Mutations in a minibinder designed against a bacterial MmcQ/YjbR family DNA-binding protein

Target sequence: MTADEFRNLALELPGAEERSHMDHPDFRVGGKIFATLGPGEEWGMVKLTPDQQATFVEAEPEAFEPVKGGWGLKGATRVNLDTAREPGVVRALDAAWRNTAPKSLIQKYDRR

Starting binder sequence: MRRYYRYIRKLRRRLRRVRSIEELDELAEDTMDVIIIAFYEPYDAREVIRRLEELLKRVKRRKAELERELQ

Here is the predicted structure of the unmutated complex.
């Protein structure tokens, strides 16, 4: 998928806002990052738990892998946009958003 | 590499001016993401990463201090 497709999917989530730091996009809900596009917009990142990360990596190892360094051990997950498929990315973004969003916003979204 | 040192100075300046938990949380988020992207640089970014990790620890300490002051 393209970086614009990833961006659009992230921004469809309730309360999602795009900001930028060091010239690359980040996607926040409640002021906290749940996803980013990496430098050059060649890869994405989603903030998953370690258990969620293991599930996504096992199911689609060509698309998902831990980011390098200690944050990868904490669940931060690289998305290879060239090989990632939309259904998997949608599920990953939803999980990252649910890990990050205020509970009241999640509850409102789930009642719809 | 010079972009990272310039950005670290900007983050340190923000830390000195911070007045709220919200600002500290945002500063921690920005710092974390810069650490992640630094690991993907084609050059040796270990010093940059070490400085960013130090800064993140200071942000977390300042947050704990401010939380105690607000109680």

Every structure and effect reported here comes from computational prediction, and none is measured.

Candidate 1. Y4M+E26W+I36Y+F39Q alters the starting binder's first two helices. Tyr4 rests against target Met22, Glu26 pairs with target Arg19, Ile36 meets target Val67 and Trp71, and Phe39 covers the target's Lys68–Gly69 loop. Per the model, binding moves sharply downward. No reliable complex emerges, so the loss cannot be traced to any one mutation, and the starting binder remains the working design.

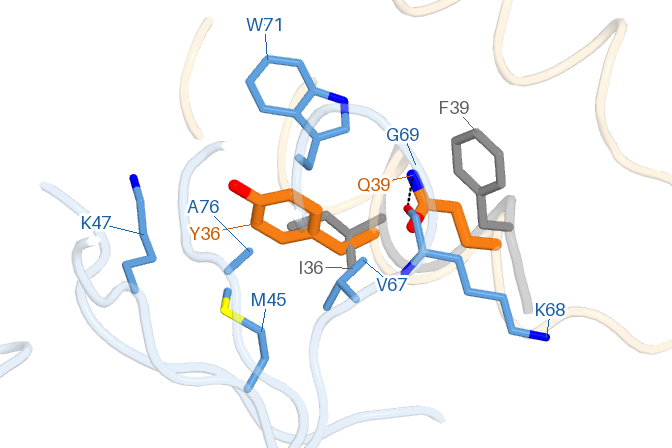
I36Y and F39Q near target Val67, Lys68, Gly69 and Trp71, with old side chains in gray, new ones in orange and target residues in blue. Here and below, any dashes link polar atoms that lie close in one sampled model; the description keeps to bonds found in a majority of the models.

Candidate 2. Y4W+E29Q enlarges the aromatic residue on target Met22 and neutralizes Glu29, which lies against target Lys32 and Ile33, hydrogen-bonds to the Ile33 backbone and forms a salt bridge with Lys47. The pair seems, by prediction, highly unfavorable to binding and is dropped. Glutamine cannot form that salt bridge, but without a dependable pose the cause remains open.

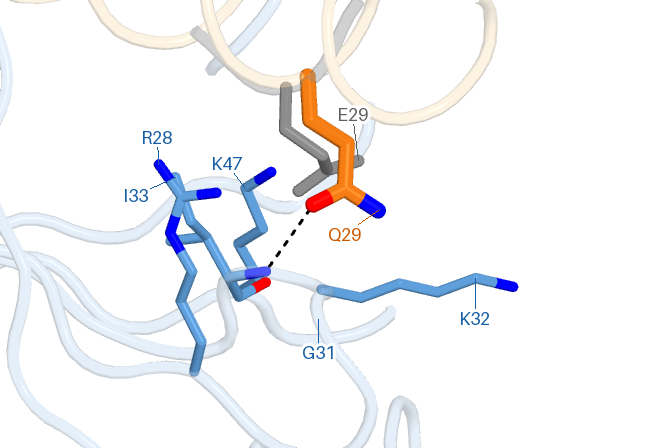
E29Q beside target Lys32, Ile33 and Lys47.

Candidate 3. D25E+M32L+Y40I+L56I spans helices 2 and 3. Asp25 grazes target Lys32, Met32 touches target Lys47 and Trp71, and Leu56 also meets Trp71. Tyr40 sits among target Trp43, Val67, Lys68 and Arg78, hydrogen-bonding to the Lys68 backbone. The predicted call is greatly reduced binding, and the set is discarded. The binder's placement is uncertain. Three mutations are conservative, so suspicion falls on Y40I, which removes both ring and hydroxyl.

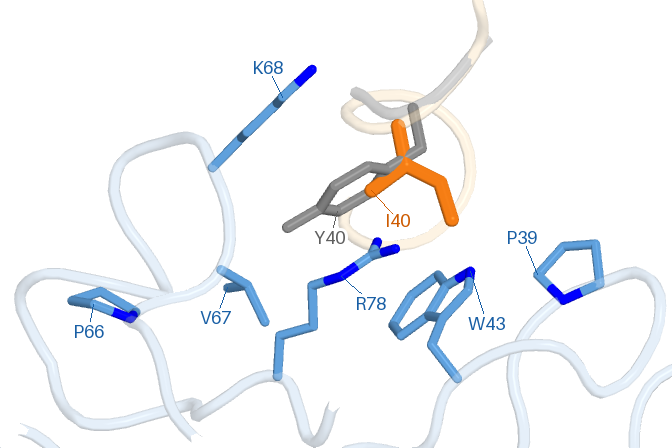
Y40I, overlaid on the earlier design's pose, among target Trp43, Val67, Lys68 and Arg78.

Candidate 4. D30R+D33A removes two acids from helix 2. Asp30 pairs with target Arg28 but lies close to target Asp26, while Asp33 hydrogen-bonds to target His21 and His24. In our computational screen, the pair is predicted to strengthen binding, and it becomes the working design. Arg30 hydrogen-bonds to the target's Ser20 backbone, Ala33 sits against His21, and binder Glu26 now pairs with Arg28. Relief of repulsion from target Asp26 may contribute, although Arg30 has its own like-charged neighbor in Arg28.

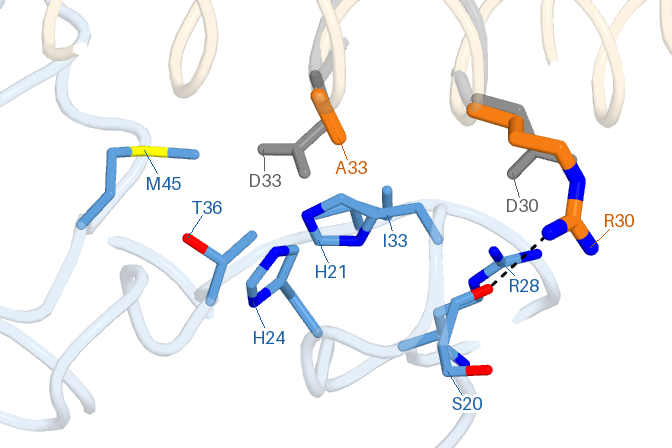
D30R and D33A near target Ser20, His21, His24 and Arg28.

Candidate 5. R30Y+A33D+I35D+F39Q replaces Arg30 at the target's Ser20 backbone, Ala33 on target His21, Ile35 at the fringe of target Trp71 and Phe39 on the Lys68 loop. Per the model, binding moves neither appreciably up nor down, so the working design stands. Tyr30 lies against His21 and hydrogen-bonds to target Arg28, Asp33 recovers its histidine hydrogen bonds, Asp35 meets Trp71 and Gln39 touches Lys68. Aspartate is thus tolerable at position 33, at least alongside these mutations.

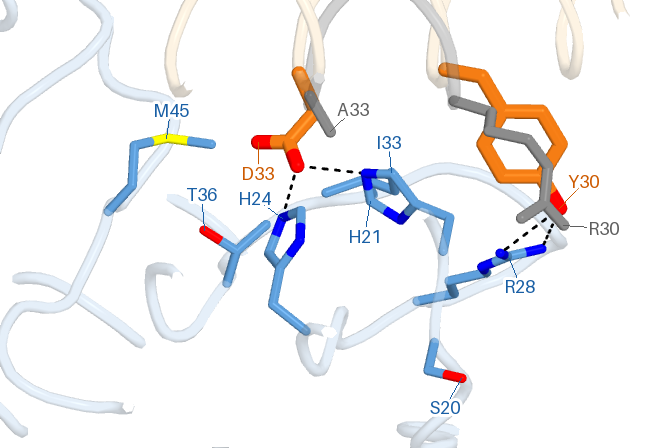
R30Y and A33D near target His21, His24 and Arg28.

Candidate 6. Y4G+I36F removes the side chain on target Met22 and enlarges Ile36, which nestles among target Trp43, Val67 and Trp71. The combination appears strongly unfavorable to predicted binding and is not kept. Gly4 makes no lasting contact, and Phe36 trades Trp43 and Val67 for target Thr36, Met45 and Lys47. Binder Arg30 loses its hydrogen bond. The ring may fit this hydrophobic site poorly, and glycine may also loosen helix 1.

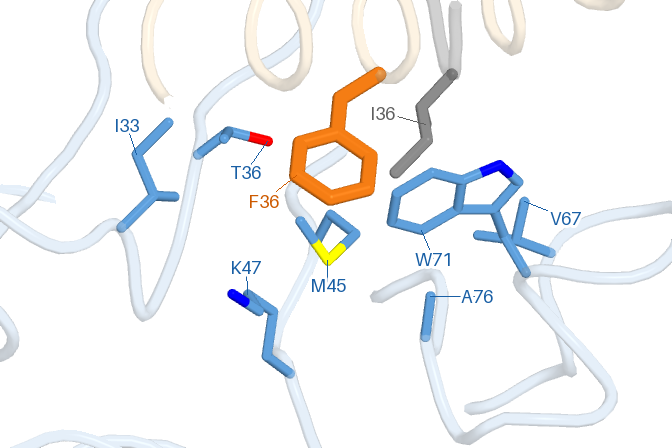
I36F among target Thr36, Met45, Lys47, Val67 and Trp71.

Candidate 7. R3F+F39T changes Arg3, which in the working design only brushes target Met22, and Phe39, which covers target Lys68 and Gly69. The prediction is essentially no effect on binding, and neither mutation is carried forward. Phe3 is just as peripheral, while Thr39 keeps Lys68 but not Gly69. Binder Glu53 gains a hydrogen bond to target Trp71. A ring at position 39 appears dispensable here.

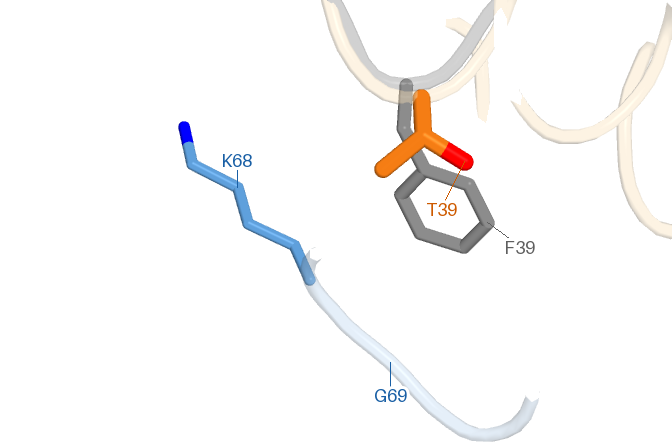
F39T beside target Lys68 and Gly69.

Candidate 8. E26N+E29D+R30Q+Y40D runs along helix 2. Glu26 pairs with target Arg28, Glu29 engages target Lys32, Ile33 and Lys47, Arg30 reaches the target's Ser20 backbone, and Tyr40 meets target Trp43, Lys68 and Arg78. Our screen predicts much weaker binding, and the candidate is set aside. The binder docks differently, with Asn26 and Gln30 at Lys68, Asp29 paired with Arg78 and Asp40 with Lys47. These new salt bridges apparently cannot replace the original contacts.

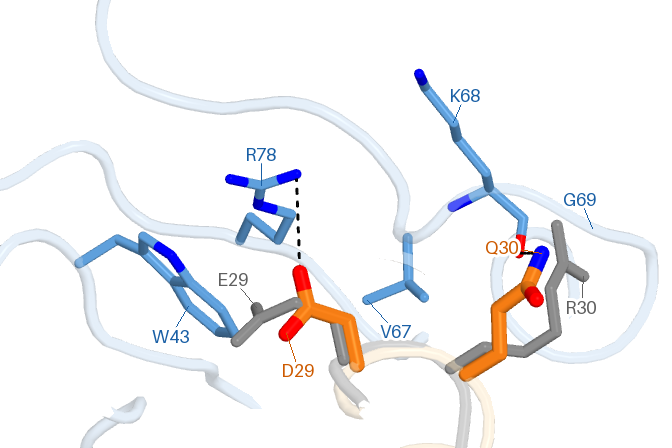
E29D and R30Q near target Lys68 and Arg78, with the earlier binder overlaid on the new pose.

Candidate 9. Y7P+I36V puts proline in place of Tyr7, a helix 1 contact with target Met22, and shortens Ile36 beside target Trp43, Val67 and Trp71. Modelled binding falls steeply, and the working design is retained. The pose shifts. Pro7 still meets Met22, but Val36 leaves all three partners for target Thr36 and Met45, and binder Glu26 and Glu29 lose their salt bridges. Proline may distort the helix, and position 36 may need isoleucine's particular shape.

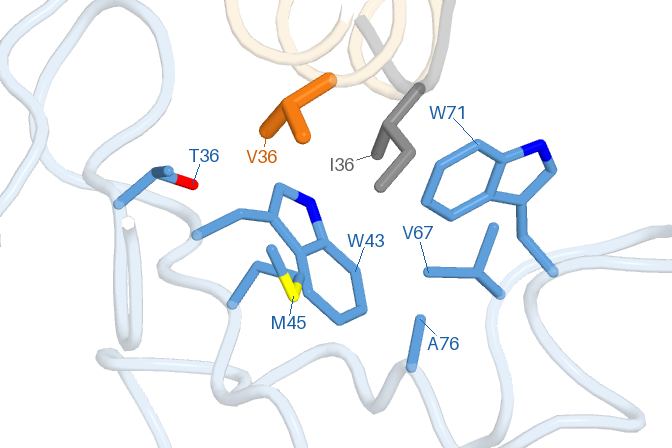
I36V among target Thr36, Trp43, Met45, Val67 and Trp71.

Candidate 10. V34A+F39E trims Val34, which touches target His21 and Met22, and places an acid where Phe39 covers target Lys68 and Gly69. The pair seems favorable to binding in the prediction and enters the working design. Ala34 nearly loses contact, and Glu39 lies against Lys68 without a salt bridge. Elsewhere, binder Glu26 gains target Arg19, Met32 gains target Ile33 and Ile35 gains target Trp71, while Glu29 loses its pairing with target Lys47. The benefit may come from this resettling of helix 2.

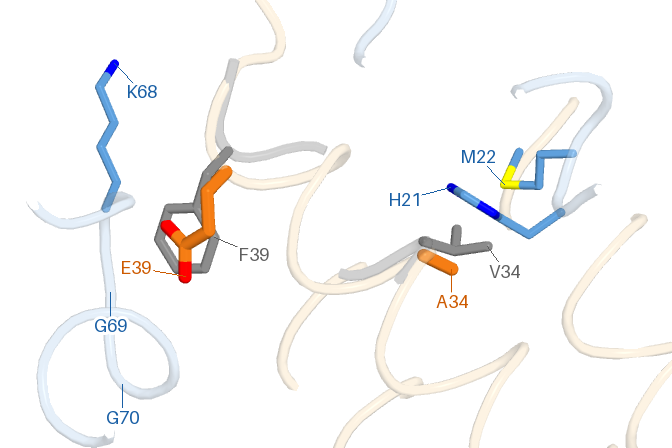
V34A and F39E near target His21, Met22, Lys68 and Gly69.

Candidate 11. A33L+E39M introduces hydrophobic side chains in place of Ala33, on target His21, and Glu39, on target Lys68. The predicted call is a large loss of binding, so both are dropped. Leu33 additionally reaches target Thr36, and Met39 stays on Lys68. Binder Asp25 and Glu26 lose salt bridges to target Lys32 and Arg19, although Glu29 regains Lys47. Leucine may crowd a site that accepts alanine or aspartate, but its effect is not isolated.

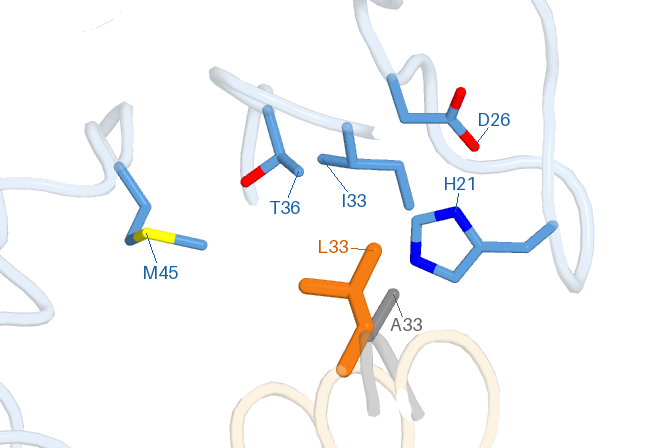
A33L beside target His21, Ile33 and Thr36.

Candidate 12. Y4W+E29S enlarges Tyr4 on target Met22 and shortens Glu29, which now touches target Lys32 and Ile33 and hydrogen-bonds to the Ile33 backbone. Our screen predicts roughly unchanged binding, and the working design stays as it is. Trp4 keeps Met22, and Ser29 preserves the hydrogen bond, so neither tyrosine nor glutamate seems essential here. Candidate 2 also carries Y4W, which suggests that its loss involves Gln29 or the earlier background.

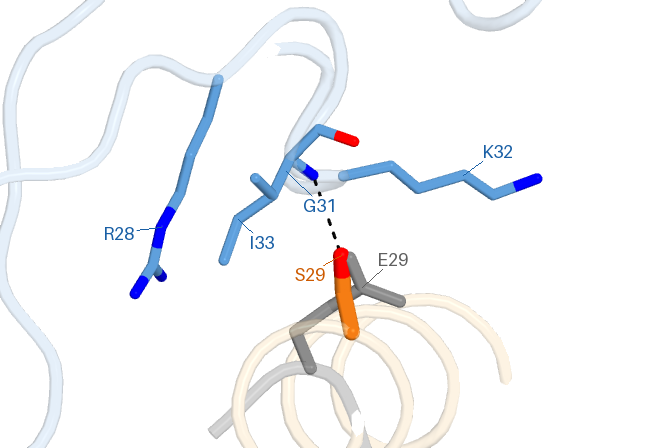
E29S beside target Lys32 and Ile33.

Candidate 13. R30K+I37E+E39Y+Y43Q replaces Arg30 at the target's Ser20 backbone, Ile37 against target Met22 and Pro39, and Glu39 on target Lys68. Binder Tyr43, in a loop, has no consistent partner. Per the model, binding drops substantially, and the set is discarded. No trustworthy pose is obtained. Placing a charge on the nonpolar surface under position 37 is one plausible cause.

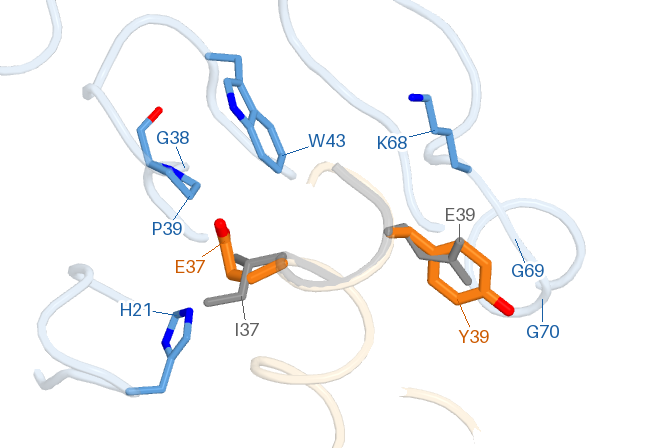
I37E and E39Y, overlaid on the earlier design's pose, near target Pro39, Trp43 and Lys68.

Candidate 14. Y7N+E39I exchanges the ring on target Met22 for a small amide, and the acid on target Lys68 for a branched hydrocarbon. The pair appears highly unfavorable to predicted binding and is not adopted. Both new residues keep those partners, but binder Ile37 loses Met22 and Glu26 loses target Arg19. The contacts explain little, though asparagine, like proline, may cover Met22 less well than tyrosine.

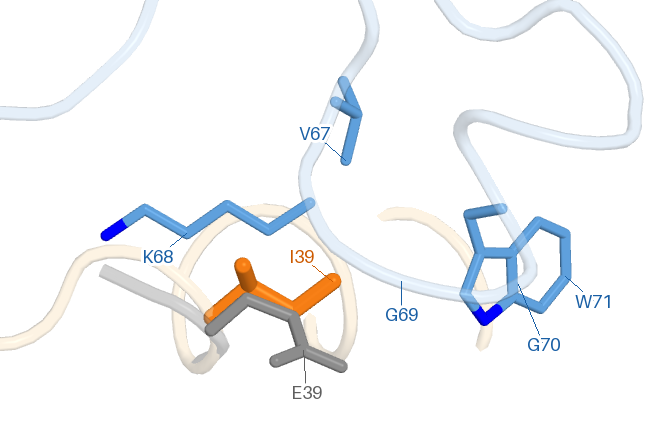
E39I beside target Val67, Lys68 and Gly69.

Candidate 15. R3E+E39Y reverses the charge of Arg3, which here hydrogen-bonds to the target's Met22 backbone and pairs with target Asp23, and replaces Glu39 on target Lys68. The prediction is reduced binding, leaving the working design in place. Glu3 touches Met22 but loses both polar interactions, while Tyr39 covers Lys68 and Gly69 as phenylalanine does. An acid near Asp23 is the likelier liability, though the two mutations are not separated.

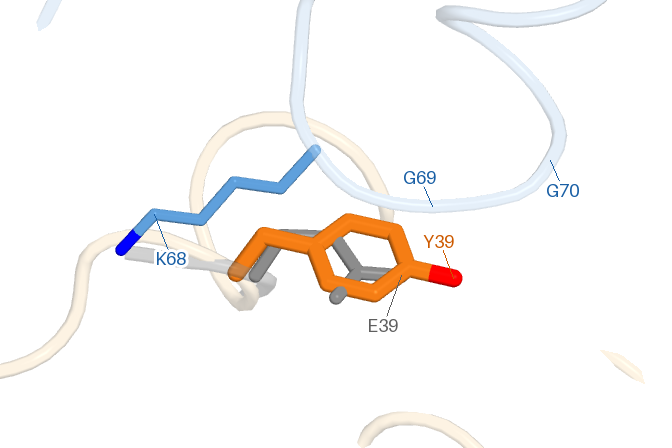
E39Y beside target Lys68, Gly69 and Gly70.

Candidate 16. E26D+A34V+E39F+L56E shortens Glu26, paired with target Arg19 and Arg28, and makes Leu56, on target Trp71, acidic. It also returns Ala34, which skims target His21 and Met22, and Glu39, on target Lys68, to their starting identities. Our screen predicts stronger binding, and this becomes the working design. Binder Asp26 keeps Arg28, Val34 and Phe39 recover their packing, and Glu56 both touches and hydrogen-bonds to Trp71. Binder Ile36 gains target Met45, and Ile37 gains target Trp43. Only E26D+L56E distinguishes this sequence from candidate 4, so that pair accounts for the advantage over it, perhaps through the added hydrogen bond.

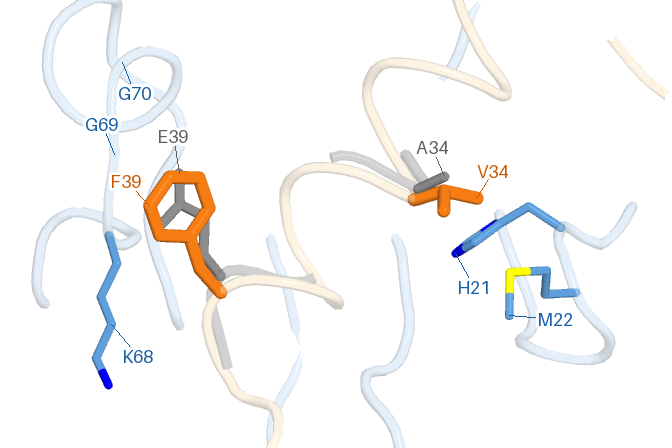
A34V and E39F near target His21, Met22, Lys68 and Gly69.

Candidate 16 is the best design overall. It differs from the start by E26D+D30R+D33A+L56E, has a confidently modelled interface and is predicted to bind far better.

Final binder sequence: MRRYYRYIRKLRRRLRRVRSIEELDDLAERTMAVIIIAFYEPYDAREVIRRLEELEKRVKRRKAELERELQ

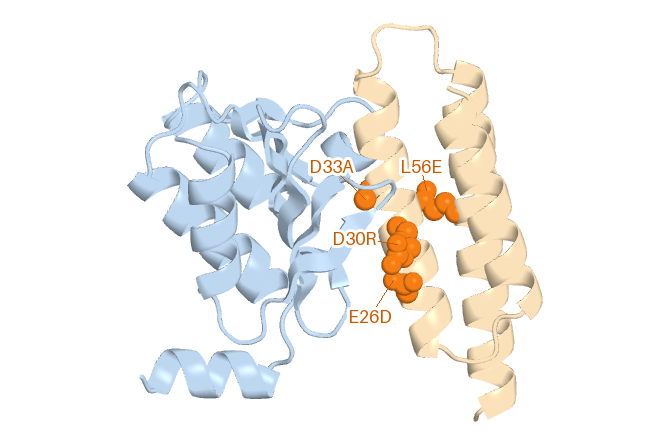
The final complex, with the target in pale blue, the binder in pale orange and side chains that differ from the start as orange spheres.

Against this target, the predictions favor an interface carried by helix 2, with Ile36 among target Trp43, Met45, Val67 and Trp71, Ile37 against target His24, Pro39 and Trp43, and Tyr40 hydrogen-bonded to the target's Lys68 backbone. Every candidate that changes one of these three fares far worse, although always with other mutations present. From the flanks, binder Tyr7 and an aromatic residue at position 4 cover target Met22, Arg3 pairs with target Asp23, and Met32 and Glu56 meet target Trp71.

The favored polar arrangement has an acid at binder position 26 for target Arg28, a hydrogen bond from position 29 to the target's Ile33 backbone, arginine or possibly tyrosine at 30, and a small residue at 33 against target His21. Position 34 accepts valine or alanine. Position 39 accepts phenylalanine, glutamate, threonine or glutamine in suitable backgrounds, whereas methionine, isoleucine and tyrosine occur only in weaker predicted binders. The predictions also argue against resizing Ile36, replacing Tyr40, adding bulk at 33, placing acids at 3 or 37, and putting glycine or proline at the helix 1 contacts.